# Substitutions in a minibinder against a Sphingomonadales nucleotidyl transferase domain protein

The starting design is a 72-residue minibinder that meets its target with two helices. The target is a polymerase nucleotidyl transferase domain-containing protein from Sphingomonadales, or possibly one domain of it.

Starting design: NNNAKKKGKKGKKKSRRRRRILRLIARLSEVAIELSIKAAENKGKDPEKYKKYVEELVNVLREIRALEEELQ

Target: MTSLLQLTPEEIEAVRTILRHCLPDRVAVRAFGSRATGKAKPWSDLDLSFEAKEALLLSVMALLREAFDESARPWKVDLVDYRTVSAEFAAIIDRDGLAVL

Here is the predicted structure of the unmutated complex.
């Protein structure tokens, strides 16, 4: 399932806790980028895609950014709203994405 | 434990909470600016987007005010 995602089980659960706290219902979250493709290094960003019926409120994205910045971790979390990206970027997310939540 | 030591620990924890609140106010203030710009871009052009951005802006400003009151 998420065994290919390059995060420890403890890191995955910490991320999920933040997501459950901050997100409204019915948001699909996928990891993409180096941690989803097996190319991550210890300092690699965690790239997250958020997909709901409509783009998420900017205030929700700001709360997510604050929650991740407050958490103790050695790497950054990049937050991307799937509804706002180019078709080319969406294709990368669809190709590489691993379900997180 | 004497009162001075307990007060020092409470002061440190209160300072950390205060800094966290100030960061969130700063982030939401940046969001409010962006929403103002998006609302202006859609005024007279896309009434549904204009209304949506204005409603979110009002909610963000209320959140900022509530956080500022927590600092009092």
């Amino acid at each position: 399932m998420t065994s290919l995602l390059q995060l420890t089980p403890e890191e995955i659960e910490a991320v999920r806790t933040i997501l459950r706290h901050c997100l409204p219902d019915r948001v699909a979250v996928r990891a993409f980028g180096s941690r989803a493709t097996g190319k991550a290094k210890p300092w690699s960003d965690l790239d997250l895609s958020f997909e709901a019926k409509e783009a998420l409120l900017l205030s929700v994205m700001a709360l997510l950014r604050e929650a991740f910045d407050e958490s103790a971790r050695p790497w950054k979390v990049d937050l991307v709203d799937y509804r706002t990206v180019s078709a080319e970027f969406a294709a990368i997310i669809d190709r590489d994405g691993l379900a997180v939540l | 434990n004497n009162n001075a030591k307990k007060k020092g620990k409470k002061g440190k924890k209160k300072s950390r909470r205060r800094r966290r609140i100030l960061r969130l106010i700063a982030r939401l203030s940046e969001v409010a600016i962006e929403l103002s710009i998006k609302a202006a871009e859609n005024k007279g052009k896309d009434p549904e987007k204009y209304k949506k951005y204005v409603e979110e802006l009002v909610n963000v400003l209320r959140e900022i005010r509530a956080l500022e009151e927590e600092l009092q």

All structures and binding effects here are inferred by computation, not observed in experiments.

On binder helix 1, R20, R23 and R27 face an acidic patch formed by target E66, D69 and E70. Binder L24 rests on target L63 and E66, while binder V31, E34, L35 and K38 gather around target L58. On helix 2, K52 forms a salt bridge with target E54, and E56 lies against target L57.

## Round 1: E63->M

Binder E63, on helix 2, has no steady contact with the target. Grafting E63->M onto the starting design greatly improves its predicted grip, and the variant becomes the running best.

The methionine packs against target L63, and binder R27 gains contact with target R65. A flexible nonpolar side chain probably suits the neighboring leucine better than a carboxylate does.

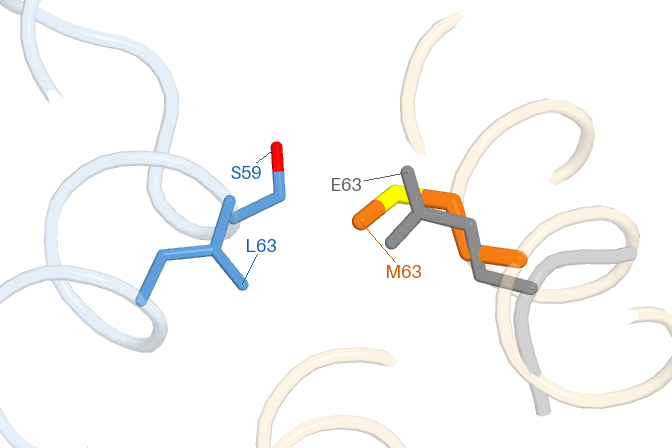
E63->M near target S59 and L63, with the old side chain gray, the new one orange and target residues blue. Here and below, any dashes link polar atoms that lie close in one sampled model; only those that persist from model to model count as bonds in the text.

## Round 2: R62->E

Binder R62, also on helix 2, makes no lasting target contact. Predicted affinity after R62->E stands about level with that of the running best, so R62 stays. The glutamate finds no partner either, which may be why reversing the charge matters little.

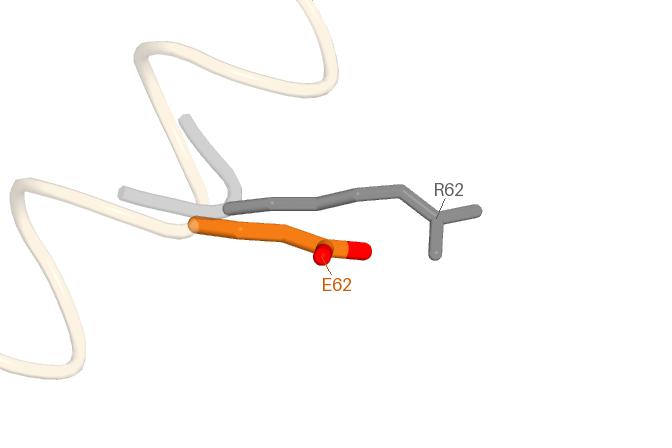
R62->E, with no target residue near enough to draw.

## Round 3: E56->Q

Binder E56 touches target L57 and hydrogen-bonds to the backbone of target L58 and S59. In predicted binding, E56->Q makes the binder far inferior to the running best, and it is set aside.

Glutamine keeps the packing but loses the hydrogen bonds. Target L58 and S59 begin a helix, where exposed backbone NH groups probably favor a charged carboxylate over a neutral amide.

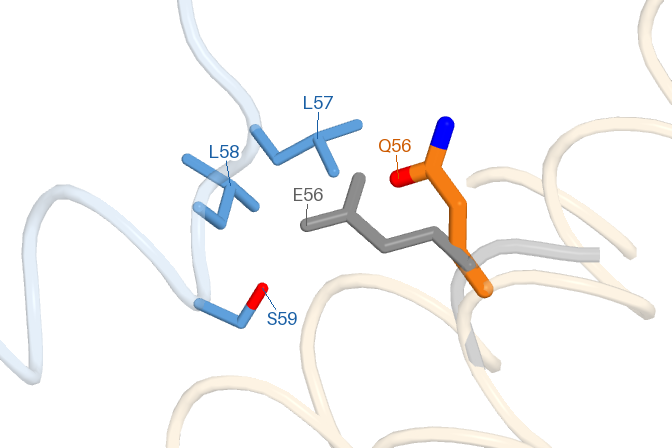
E56->Q beside target L57, L58 and S59.

## Round 4: E56->M and V60->T

On helix 2, binder E56 holds the target backbone, and binder V60 grazes target S59. Where E56->M and V60->T are made, computed affinity falls steeply, and neither is kept.

The variant cannot be placed reliably on the target. Methionine's lack of a carboxylate is a plausible cause, though the two substitutions are not separated.

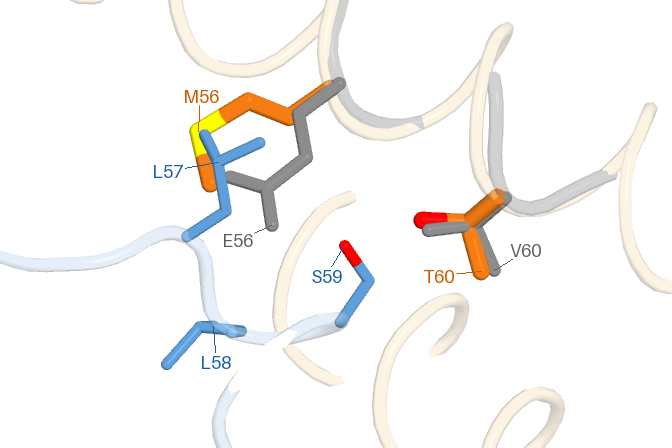
E56->M and V60->T overlaid on the earlier pose, with target L57, L58 and S59.

## Round 5: E34->Y

Binder E34, on helix 1, leans on target L58. For binding, E34->Y is predicted to be harmful, and the running best stands. Tyrosine touches the same leucine, so the contacts do not explain the loss.

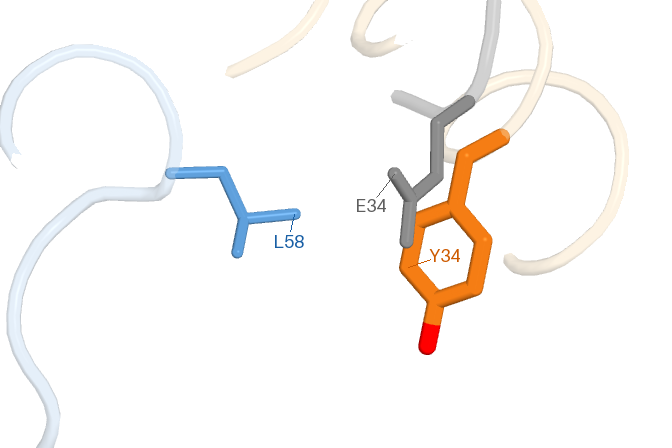
E34->Y next to target L58.

## Round 6: R27->G and M63->E

Binder R27 forms salt bridges with target E66 and D69 and lies against the like-charged target R65. Binder M63 touches target L63. With R27->G and M63->E, the modelled interface is far worse than that of the running best, and both are dropped.

No dependable binding arrangement emerges. Glycine removes a contacting side chain and tends to destabilize helices, while M63->E undoes round 1. Both may contribute.

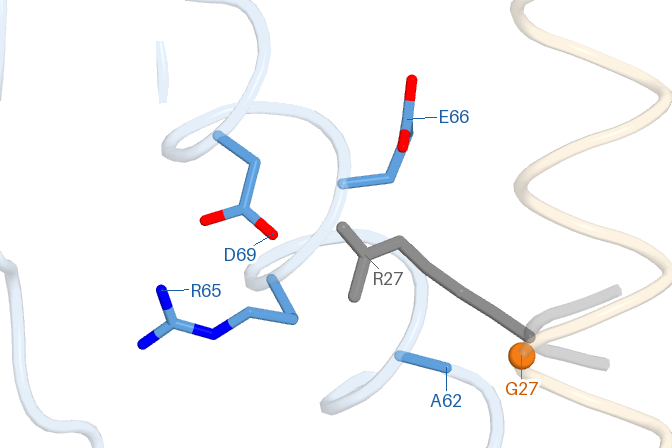
R27->G with target A62, R65, E66 and D69.

## Round 7: L28->V and E56->R

Binder L28, on helix 1, contacts target S59, whose backbone also bonds to binder E56. Adding L28->V and E56->R to the running best greatly loosens its predicted grip, so the pair is discarded.

The binder's placement becomes uncertain. Arginine is probably a poor partner for backbone NH groups, and valine is shorter and less helix-friendly than leucine, but their shares of the loss are unknown.

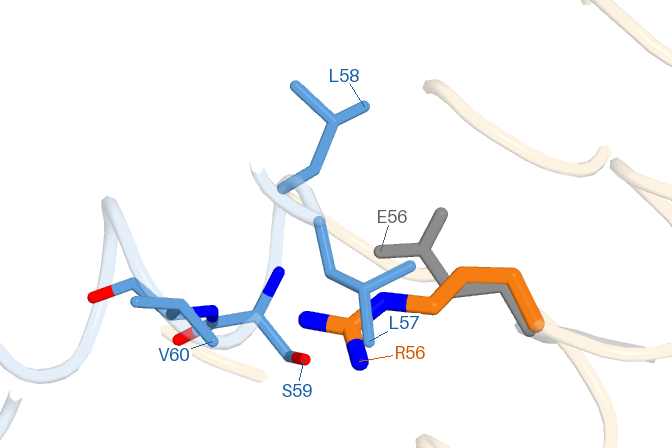
E56->R superimposed on the earlier pose, with target L57, L58, S59 and V60.

## Round 8: R27->Y and K38->M

Binder R27 pairs with target E66 and D69 close to target R65, while binder K38 only brushes target L58. Predicted affinity after R27->Y and K38->M stands above that of the running best, and both are carried forward.

Y27 lies across target R65, E66 and D69 and hydrogen-bonds to D69, while M38 remains marginal. Binder E30 gains a salt bridge to target R65, and binder R23 reaches target D69. Binder M63 shifts from target L63 to S59, binder E34 eases off target L58, and binder E56 loses its bond to target S59.

Tyrosine may help by preserving packing while relieving repulsion from target R65, although it is not tested alone.

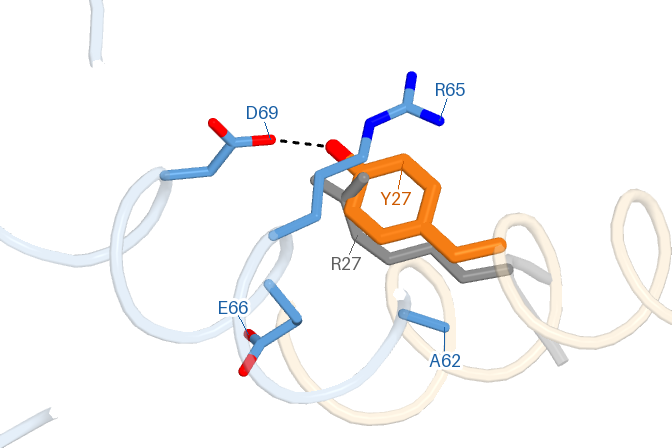
R27->Y among target A62, R65, E66 and D69.

## Round 9: V31->A and E34->K

Binder V31 sits against target L58, which binder E34 now hardly reaches. In computed binding, V31->A and E34->K make the variant superior to the running best, which it replaces.

Both new residues touch target L58. Binder L24 and Y27 gain contact with target A62, while the bridge from binder E30 to target R65 disappears. The smaller alanine may let helix 1 settle closer, and lysine offers the leucine a longer aliphatic stem. Neither can be credited separately.

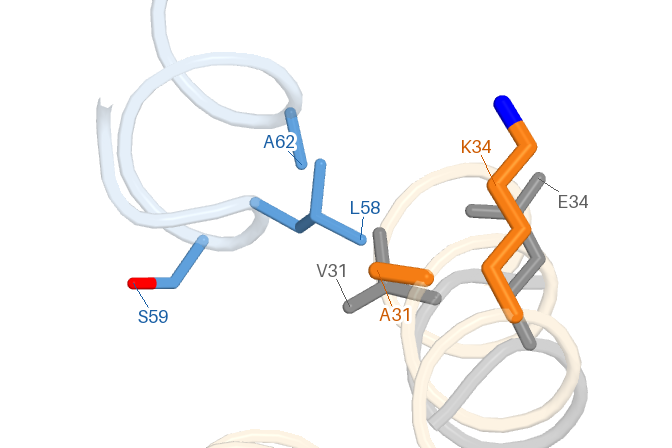
V31->A and E34->K with target L58, S59 and A62.

## Round 10: E69->K

Binder E69, late in helix 2, has no stable target partner. Where E69->K is made, predicted affinity is roughly preserved, and the running best keeps E69. Lysine also stays out of contact, probably too distant for its charge to count.

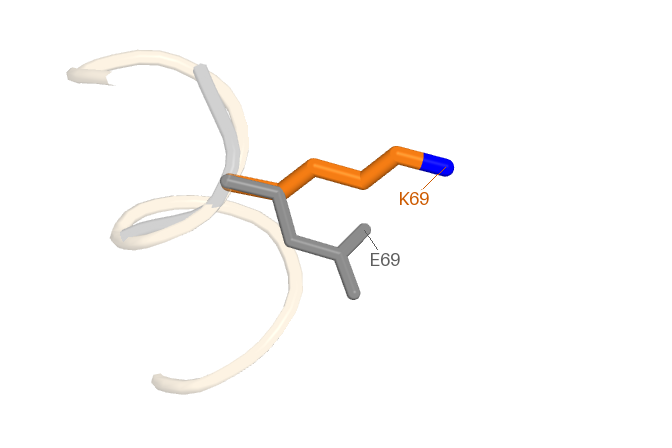
E69->K, with no target residue within drawing range.

## Round 11: Y27->R and K34->Y

Binder Y27 covers target A62, R65, E66 and D69, and binder K34 touches target L58. Together, Y27->R and K34->Y are predicted to be very harmful to binding and are not adopted.

Arginine forms a salt bridge with target D69, but loses E66 and again puts positive charge beside R65. Y34 still meets target L58. Binder R20 loses its bridge to target E70 and binder R23 leaves target D69, while binder R16 and M63 gain packing on target E70 and L63, respectively. Rounds 5 and 8 suggest that either substitution could hurt.

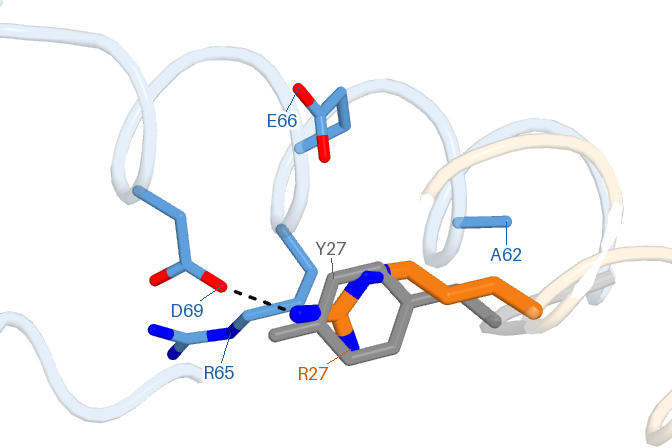
Y27->R facing target A62, R65, E66 and D69.

## Round 12: R23->Y

Binder R23, on helix 1, touches target E66, D69 and E70, forming salt bridges with the glutamates. The computed interface with R23->Y is far worse than that of the running best, so arginine stays.

The variant has no convincing position on the target, probably because a neutral ring cannot replace the charge pairing.

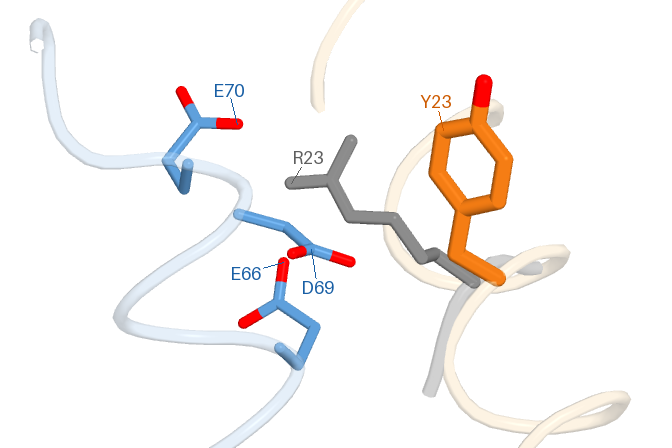
R23->Y laid onto the earlier pose, with target E66, D69 and E70.

## Round 13: R23->L and L24->P

Binder R23 engages the acidic patch, and its neighbor L24 rests on target A62, L63 and E66. Grafting R23->L and L24->P onto the running best sharply weakens its predicted grip, and neither is retained.

L23 touches target E66 and E70 without salt bridges, and P24 keeps only E66. Binder R16 and R20 lose their bridges to target E70 and E66, respectively. New packing of binder L28 on target L63 and binder M38 on target L58 does not compensate. Lost charge and proline's disruption of the helix are both plausible causes.

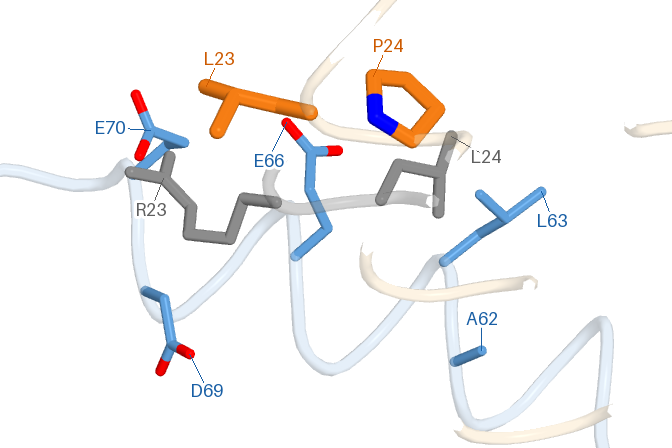
R23->L and L24->P with target A62, L63, E66, D69 and E70.

## Round 14: I37->T and V58->I

Binder I37 on helix 1 and V58 on helix 2 both lack steady target contacts. Expected affinity after I37->T and V58->I stands about level with that of the running best, which is unchanged. Binder R16 gains packing on target E70, but neither new residue joins the interface, which likely explains the tolerance.

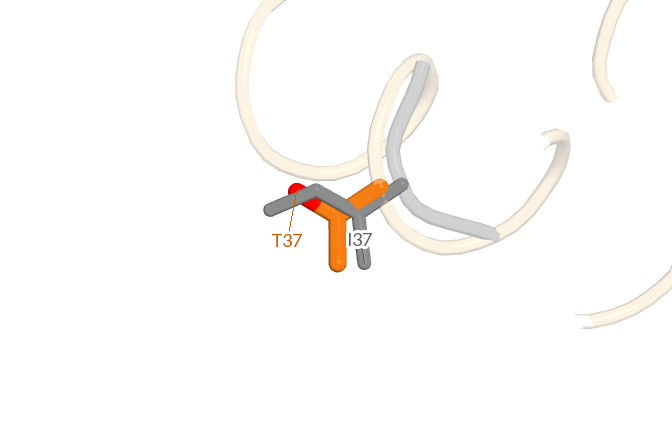
I37->T, with no target residue close enough to show.

## Round 15: R23->H

Binder R23 bridges target E66 and E70. In predicted binding, R23->H leaves the binder far inferior to the running best and is rejected.

No trustworthy pose results. Histidine is shorter and mostly uncharged at neutral pH, so it probably fails to pair with the glutamates, as with tyrosine and leucine.

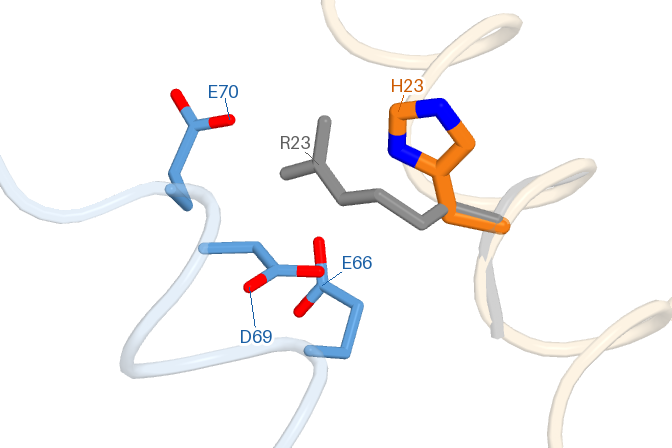
R23->H overlaid on the earlier pose, with target E66, D69 and E70.

## Round 16: K34->L

Binder K34 lies against target L58. Where K34->L is made, modelled affinity holds about steady, and lysine remains in the running best.

Leucine keeps that contact, and binder R16 gains packing on target E70. An aliphatic surface seems sufficient at position 34, with or without a positive charge.

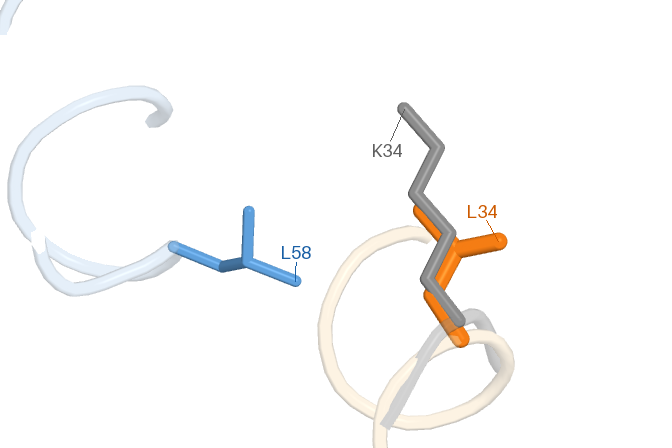
K34->L beside target L58.

## Round 17: R23->L and L28->V

Binder R23 pairs with the acidic patch, while binder L28 touches target S59 and A62. The combination of R23->L and L28->V is predicted to be very harmful to binding and is dropped.

The complex is too uncertain to assign contacts. The loss fits the other replacements of R23, though shortening L28 may add to it.

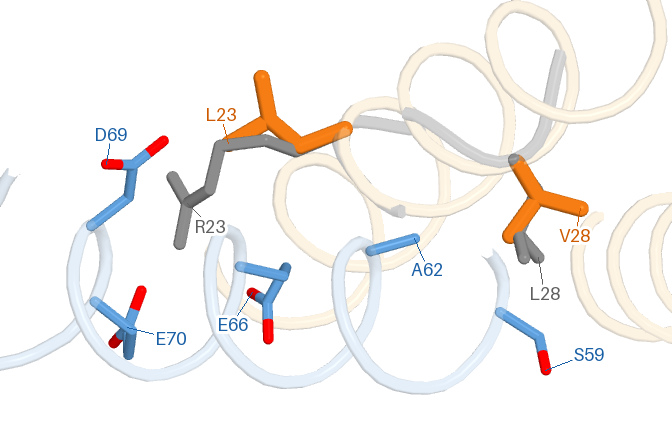
R23->L and L28->V placed on the earlier pose, with target S59, A62, E66, D69 and E70.

## Round 18: E56->F

Binder E56 contacts target L57 and hydrogen-bonds to the backbone of target L58. With E56->F, the predicted interface is far worse than that of the running best, so glutamate stays.

The variant finds no well-defined placement. Phenylalanine cannot supply the backbone hydrogen bond, which is probably the shared weakness of the replacements tried here.

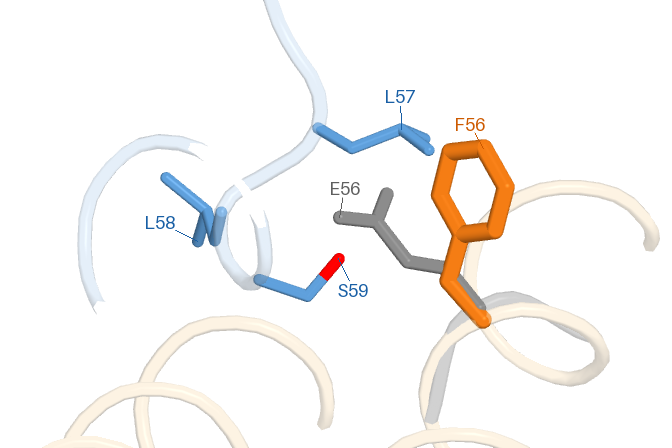
E56->F superimposed on the earlier pose, with target L57, L58 and S59.

## The final design and what the target favors

The overall best is the round 9 design, carrying R27->Y, V31->A, E34->K, K38->M and E63->M. Its interface is confidently modelled, and its predicted binding is far better than that of the start.

Final design: NNNAKKKGKKGKKKSRRRRRILRLIAYLSEAAIKLSIMAAENKGKDPEKYKKYVEELVNVLRMIRALEEELQ

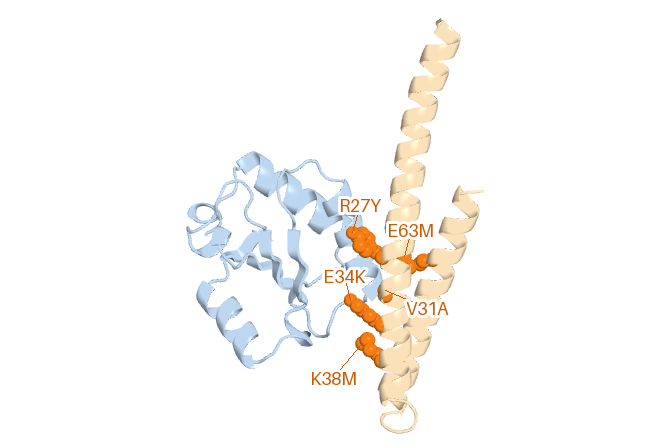
The final complex, with the target pale blue, the binder pale orange and side chains that differ from the start as orange spheres.

The predictions favor two charged anchors on the binder. Arginine at 23, supported by R16 and R20, pairs with target E66 and E70. Glutamate at 56 bonds to the backbone at the start of the target helix, near the bridge from binder K52 to target E54.

Between these anchors, they favor mostly uncharged packing. Binder L24 and L28 surround target A62, Y27 lies over target R65 and bonds to D69, and methionine outperforms glutamate at binder position 63. Around target L58, the favored set is binder A31, L35 and either lysine or leucine at 34. The support for Y27 and A31 comes only from paired substitutions.

The predictions argue against replacing either anchor, even with glutamine at 56, and against tyrosine at 34. Glycine at 27, proline at 24 and valine at 28 are suspect, though each appears only in a pair. The substitutions tried at binder positions 37, 58, 62 and 69, outside the interface, make little predicted difference.